The target is a single-stranded DNA-binding protein from Bacteroidota, a kind of protein that coats and protects exposed DNA strands. The site spans a largely nonpolar face of its strands, a neighbouring helix and the loops near both ends of the chain.

Target sequence: MHSLKNTVLLIGNLGKDPELKKLDGGNSVAKFSLATNETYKNAKGEKVTSTQWHNCILWGKTAELANTWLKKGKEIAARGKVTYSTYEDKDGKVRYTTEIVIDEFTMLGPKPAN

The starting design is a 66-residue minibinder with two helices: MDEQEPPDRVQYEIVKAKIQEIKRKVEEAMRRYPDEDDAEVQREFRRFLKWLREAEREFEREADRD

The two are predicted to dock like this:
Amino acid sequence: MHSLKNTVLLIGNLGKDPELKKLDGGNSVAKFSLATNETYKNAKGEKVTSTQWHNCILWGKTAELANTWLKKGKEIAARGKVTYSTYEDKDGKVRYTTEIVIDEFTMLGPKPAN
Amino acid sequence: MDEQEPPDRVQYEIVKAKIQEIKRKVEEAMRRYPDEDDAEVQREFRRFLKWLREAEREFEREADRD
């Protein structure tokens, strides 16, 4: 086991089909959003569902597998790490991003038909 | 100089139990892909399970240290 210093483990559902891109040099990148839900009881005893959306990025073989296997709504278990970065948009404005770099995932739920 | 205490045994046991729960879910999902044509999917399930078992052992070692 490598270090767990920056480790995220998520179970959730894809918000959209993965977007695969081939880069110069032959590496692949894929992106999708992942929804995680938490159900808890509020102070009144009512069940509340809180949904968090994670921006996921995958590299290389993992990206290719995601593009082949996953589509909107699929439930997965994923592990990876959180990253924080900035970029400048076309108007010169600095934007902040938080991304989950997924190292591995597995499919949950029923096997797709066919 | 800040002194940050490592998580105590109770915290490690809670995380270990959660890892075990996720491991069971992944194992159940793997059973849905039994065919020879699912070989690549099966390899990825086994890889993910291997990581979970290693993480479980790491938290077991930390829990034993107190």

All structures and binding outcomes here are computed predictions, and none comes from an assay.

At the start, the binder's first helix touches target L9 and L108, while its second runs from target L65 and W69 across the strands to target M1 and L4. Residues belong to the binder unless marked as the target's. Each trial is compared with the reference, the best design up to that point.

Q: What happens when the starting design receives I22T, E44M and E54R?

A: It is predicted to bind better and becomes the reference. On the second helix, E44 lay against target L65 and W69, whereas M44 reaches target L65, F105 and M107, a nonpolar patch that plausibly suits methionine. On the first helix, T22 keeps target L9 and adds target I11. Position 54 loses steady contact with target M1, and D35 loses its salt bridge to target K111. No single mutation can be credited.

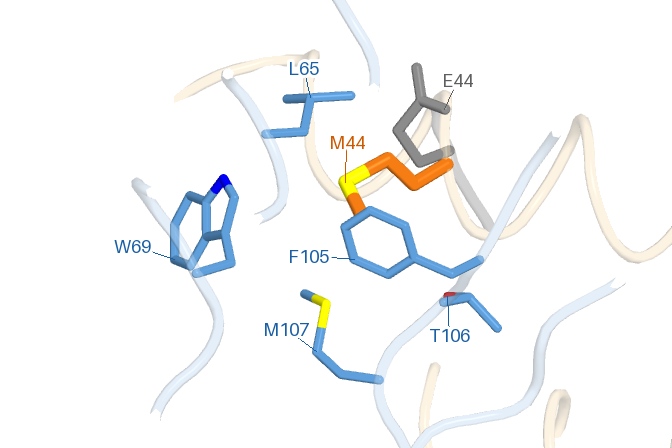
E44M is shown with the old side chain in gray, the new one in orange and target L65, W69, F105 and M107 in blue. Each close-up shows one of several predicted models, with close polar atoms joined by dashes; the text counts only contacts that most of the models share.

Q: How do D37E and M44F fare?

A: The pair is predicted to bind worse, so the reference stays. Loop position 37 has no steady target contact in either form. F44 still meets target L65 and F105 but loses target M107, and R47 no longer rests on target E104. A rigid ring may fit this patch less well than flexible methionine.

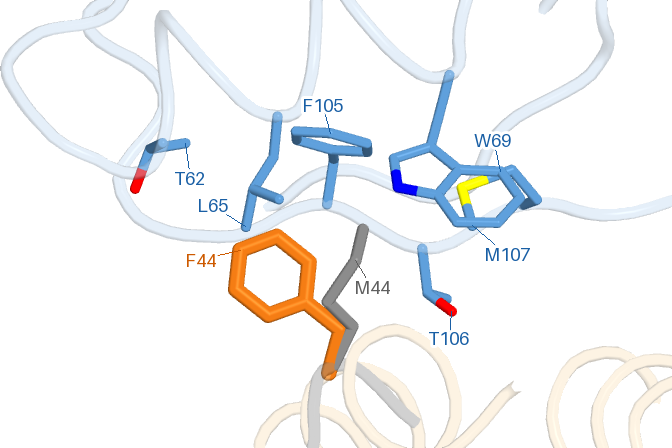
M44F is shown with target L65, W69, F105 and M107.

Q: What does F45R do on its own?

A: This design is predicted to bind better, and R45 is carried forward. Phenylalanine on the second helix simply rested against target T106. R45 makes a backbone hydrogen bond with that residue and also bonds to the backbone of target M107, suggesting that this strand offers polar partners a phenyl ring cannot use. Elsewhere, K25 gains target I11 and a salt bridge to target E75, and V26 gains target L108, although R32 lets go of target G109.

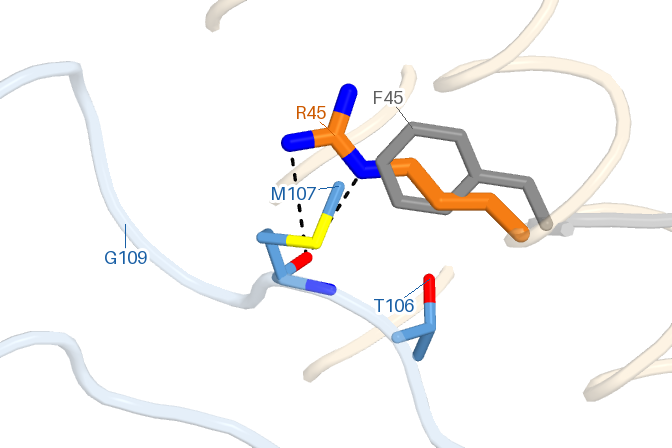
F45R is shown with target T106, M107 and G109.

Q: What follows from V26D with E36T?

A: The variant is predicted to bind far worse and is dropped. V26, on the first helix, lay against target T106 and L108. D26 hydrogen-bonds to the threonine but leaves the leucine, and T22 loses target L9 and I11. In the loop, T36 gives up only a faint contact with target K111. A charge beside nonpolar leucine is the likelier cause, though it is not tested alone.

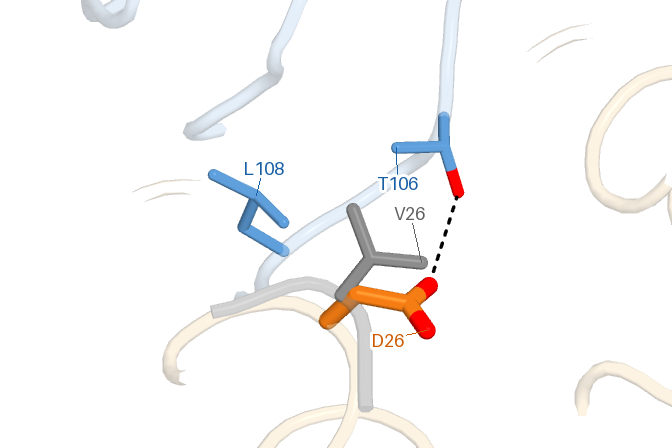
V26D is shown with target T106 and L108.

Q: How do F48W and F59H, both on the second helix, affect the design?

A: It is predicted to bind worse, and neither mutation is kept. W48 covers the same strand residues as F48, target L9, A77, A78, R79, E104, F105 and T106, while a hydrogen bond to the backbone of target F105 replaces one with target E104. H59 only grazes target L4, where F59 had settled. The larger ring may disturb nearby packing, since V26 loses target T106, but either mutation could contribute.

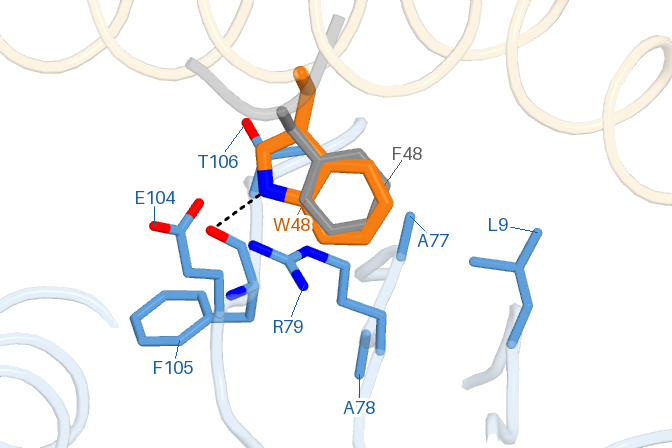
F48W is shown with target L9, A77, R79, F105 and T106.

Q: What comes of combining Y33W, R45S and F48R?

A: The combination is predicted to bind far worse, leaving the reference unchanged. Before, Y33 lay against target G109 and P110, R45 bonded to target T106 and M107, and F48 covered the strand face. The variant cannot be placed reliably on the target, so its contacts are unknown. Shortening residue 45 while putting a charge at 48 plausibly undermines the centre of the interface.

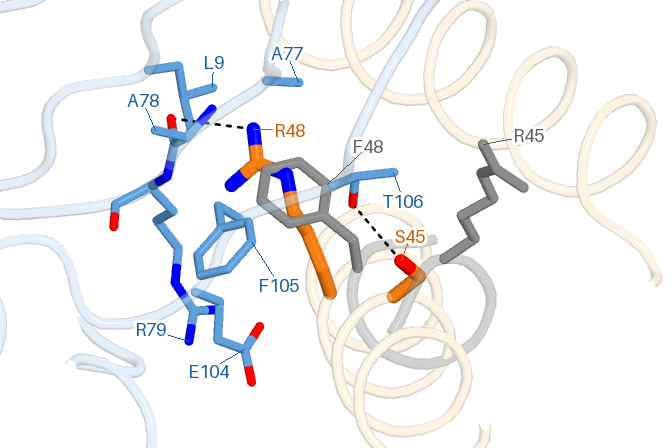
F48R and R45S are shown with target L9, A77, R79, E104 and T106.

Q: What is the effect of A29E, on the first helix?

A: With this mutation alone, the design is predicted to bind far worse, so A29 stays. Glutamate keeps alanine's contact with target L108 and adds a hydrogen bond to the backbone of target G109. However, V26 loses target L108, and R45 loses its bonds to target T106 and M107. The longer side chain seems to gain its bond at its neighbours' expense.

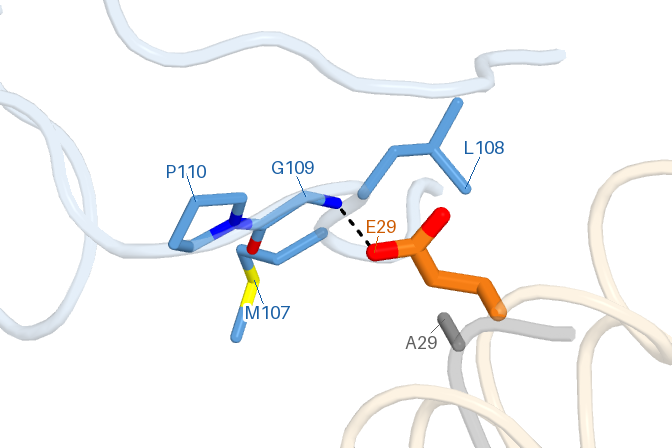
A29E is shown with target M107, L108, G109 and P110.

Q: How does R47S compare with the reference?

A: Predicted binding is about the same, and R47 is retained. Arginine on the second helix lies against target E104, while serine hydrogen-bonds to it. One polar side chain can apparently stand in for the other here.

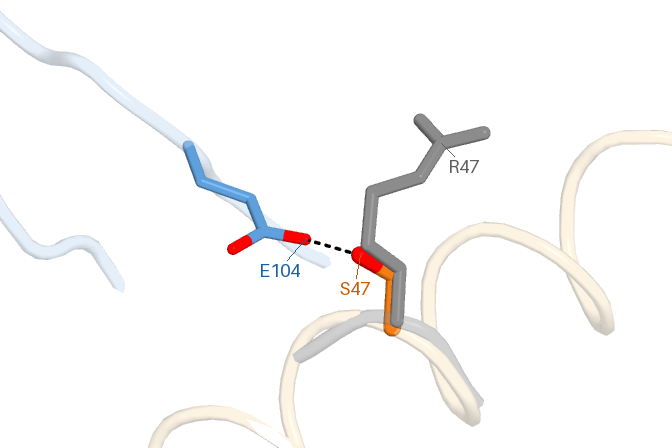
R47S is shown with target E104.

Q: What do D38F and R45Q do together?

A: They give a design that is predicted to bind worse and is set aside. Loop residue D38 touched target W69, but F38 finds no steady partner. Q45 merely brushes target T106, without arginine's hydrogen bonds. The binder shifts, with V15 taking over target L9 and I11 from T22. Glutamine may be too short to replace arginine, although D38F could share the blame.

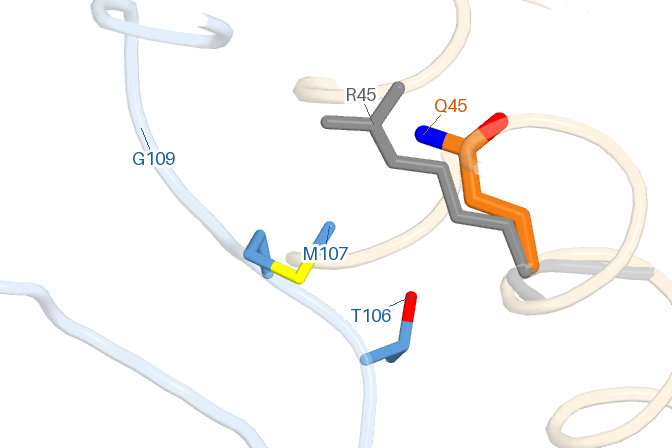
R45Q is shown with target T106, M107 and G109.

Q: What happens with Y33E and R54I?

A: The design is predicted to bind about as well as the reference, which stands. E33 gives up tyrosine's contacts with target G109 and P110. I54 touches target M1, as R54 does in the current reference, and W51 trades target L4 for target M1. The loop contacts of Y33 appear dispensable, unless the other changes compensate.

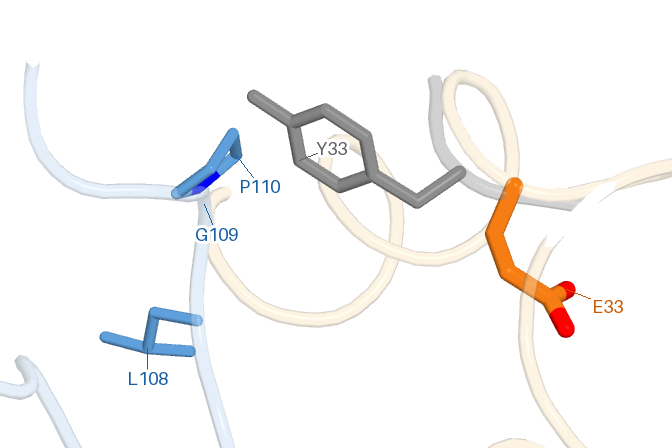
Y33E is shown with target L108, G109 and P110.

Q: What does F59L change, late in the second helix?

A: Predicted binding hardly moves, and F59 remains. The smaller leucine only skims target L4, against which phenylalanine rested, and E58 loses that residue too. This edge of the site probably contributes little.

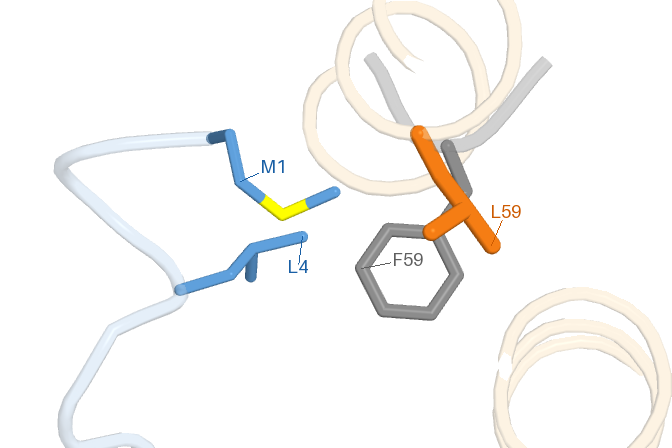
F59L is shown with target M1 and L4.

Q: How does the design respond to V26M and E40L?

A: It is predicted to bind far worse, and both mutations are discarded. M26 touches target T106 and L108 as valine did, but neighbouring K25 loses target L108 and its salt bridge to target E75. On the second helix, E40 lay against target L65 and hydrogen-bonded to target W69, whereas L40 scarcely reaches either. Crowding at 26, loss of the polar group at 40, or both may be responsible.

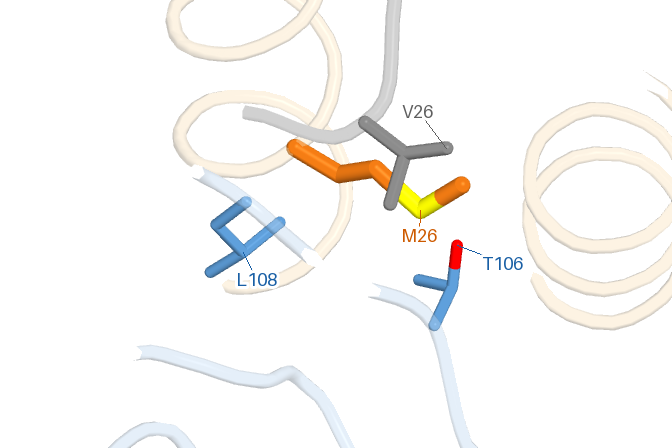
V26M is shown with target T106 and L108.

Q: What results from K18H with V41P?

A: This pair is predicted to bind better and gives the new reference. On the first helix, K18 hardly reached target L9, while H18 bonds to its backbone and lies against target L9 and I11. Histidine's ring can offer both a flat surface and a hydrogen bond. P41 keeps valine's contacts with target W69 and M107, near the start of the second helix, where proline is often tolerated. E40 now rests on target W69 without bonding to it. The contacts point to H18, but neither mutation is tested alone.

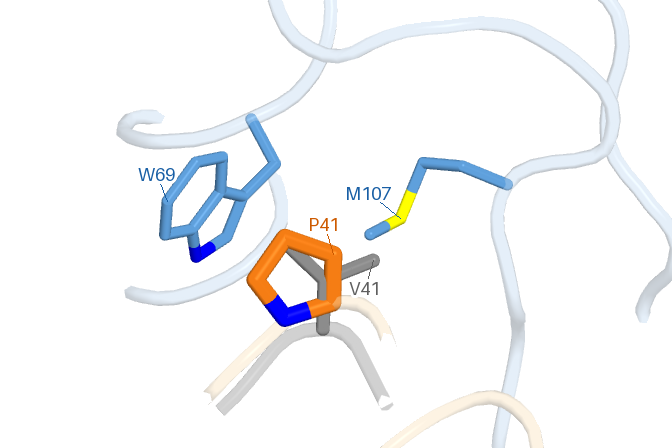
V41P is shown with target W69 and M107.

Q: How do T22I, F48N and E58M fare as a set?

A: The set is predicted to bind far worse and is not adopted. I22 keeps target L9 and I11, and M58 keeps target L4 while adding target M1. N48 touches and hydrogen-bonds to target T106 but abandons the rest of the surface beneath phenylalanine. Losing that broad aromatic cover is the most plausible explanation.

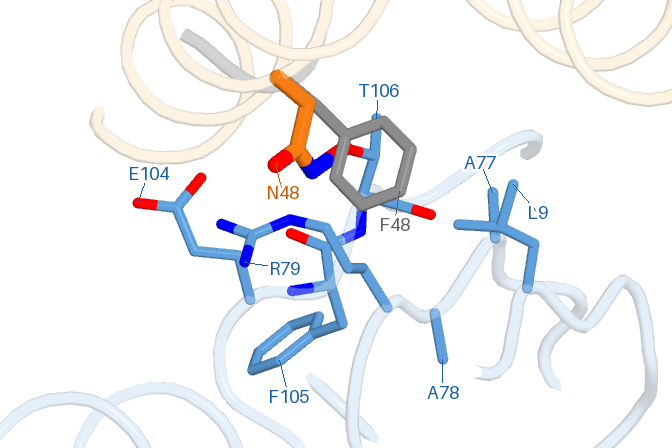
F48N is shown with target L9, A77, R79, F105 and T106.

Q: What does A29F do?

A: The mutant is predicted to bind worse, so alanine is kept. F29 holds on to target L108 and adds target G109, while F48 loses its backbone hydrogen bond with target E104. Taken with A29E, this suggests limited room at 29, whether the side chain is charged or nonpolar.

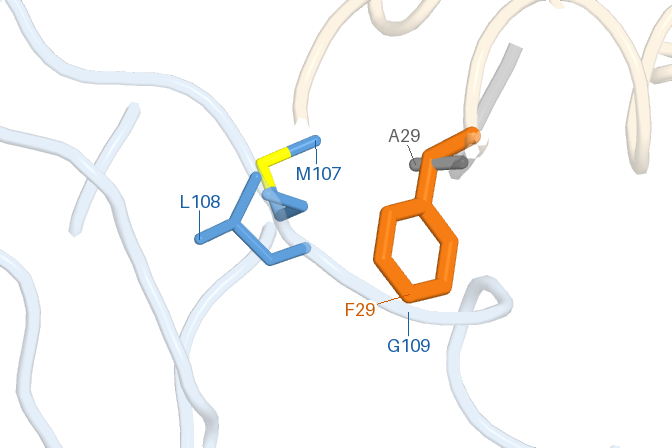
A29F is shown with target M107, L108 and G109.

Q: What is the outcome of I14A, R32A and R47S?

A: Predicted binding is essentially unchanged, and the reference stays. Positions 14 and 32 on the first helix have no steady target contact before or after, which may be why trimming them matters little. S47 again replaces arginine's packing against target E104 with a hydrogen bond.

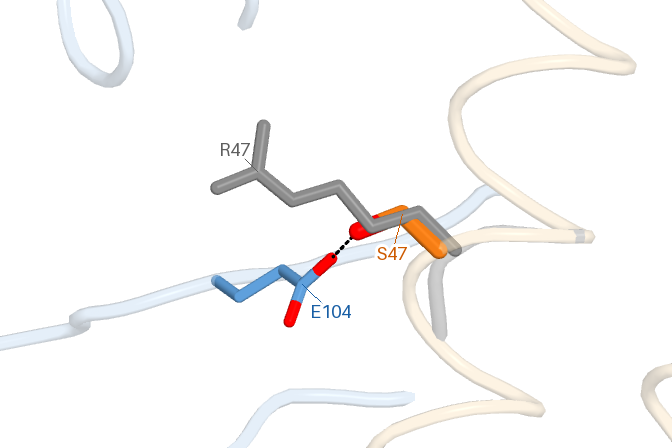
R47S is shown beside target E104.

Q: What happens when K25N accompanies F48W?

A: The design is predicted to bind far worse and is not kept. N25 still touches target L108 but lacks lysine's contact with target I11 and its salt bridge to target E75. W48 again covers the same surface as F48, while H18 loses target I11 and V26 loses target T106. Lysine's length and charge probably matter, but tryptophan's share cannot be separated out.

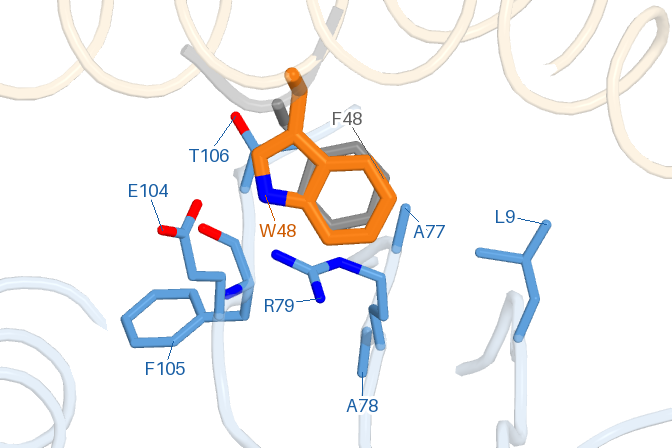
F48W is shown among target L9, A77, R79, F105 and T106.

The best design overall carries K18H, I22T, V41P, E44M, F45R and E54R. It is predicted to bind far better than the start, with a confidently modelled interface.

Its sequence: MDEQEPPDRVQYEIVKAHIQETKRKVEEAMRRYPDEDDAEPQRMRRRFLKWLRRAEREFEREADRD

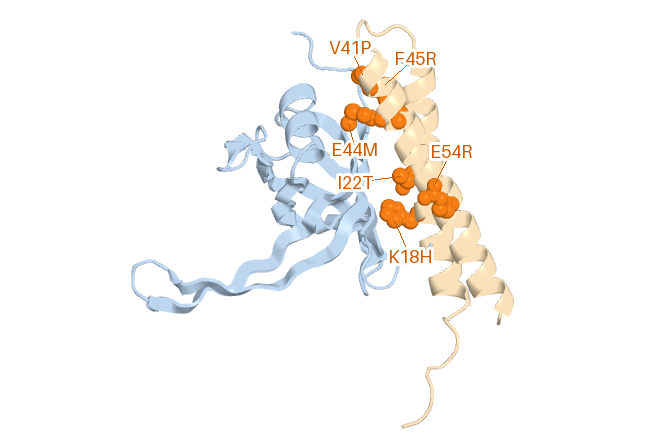
The final complex shows the target in pale blue and the binder in pale orange, with side chains that differ from the start as orange spheres.

Against this target, the predictions favor a nonpolar centre bordered by well-placed polar contacts. On the second helix, that means phenylalanine at 48 over the strand face, methionine at 44 against target L65, F105 and M107, and arginine at 45 bonding to the backbone of target M107 and G109. R45 is the only gain shown by a single mutation. E40 and P41 cover target W69. On the first helix, the predictions favor H18 and T22 over target L9 and I11, a long positive side chain at 25 for target E75, and small nonpolar residues at 26 and 29 beside target L108.

Positions 14, 32, 33, 47, 54 and 59 accept at least some changes with little predicted effect. The predictions disfavor enlarging 29 and, on the evidence of combined mutations, adding charge or bulk at 26, shortening 25 or 45, and replacing F48 with a polar, charged or larger side chain.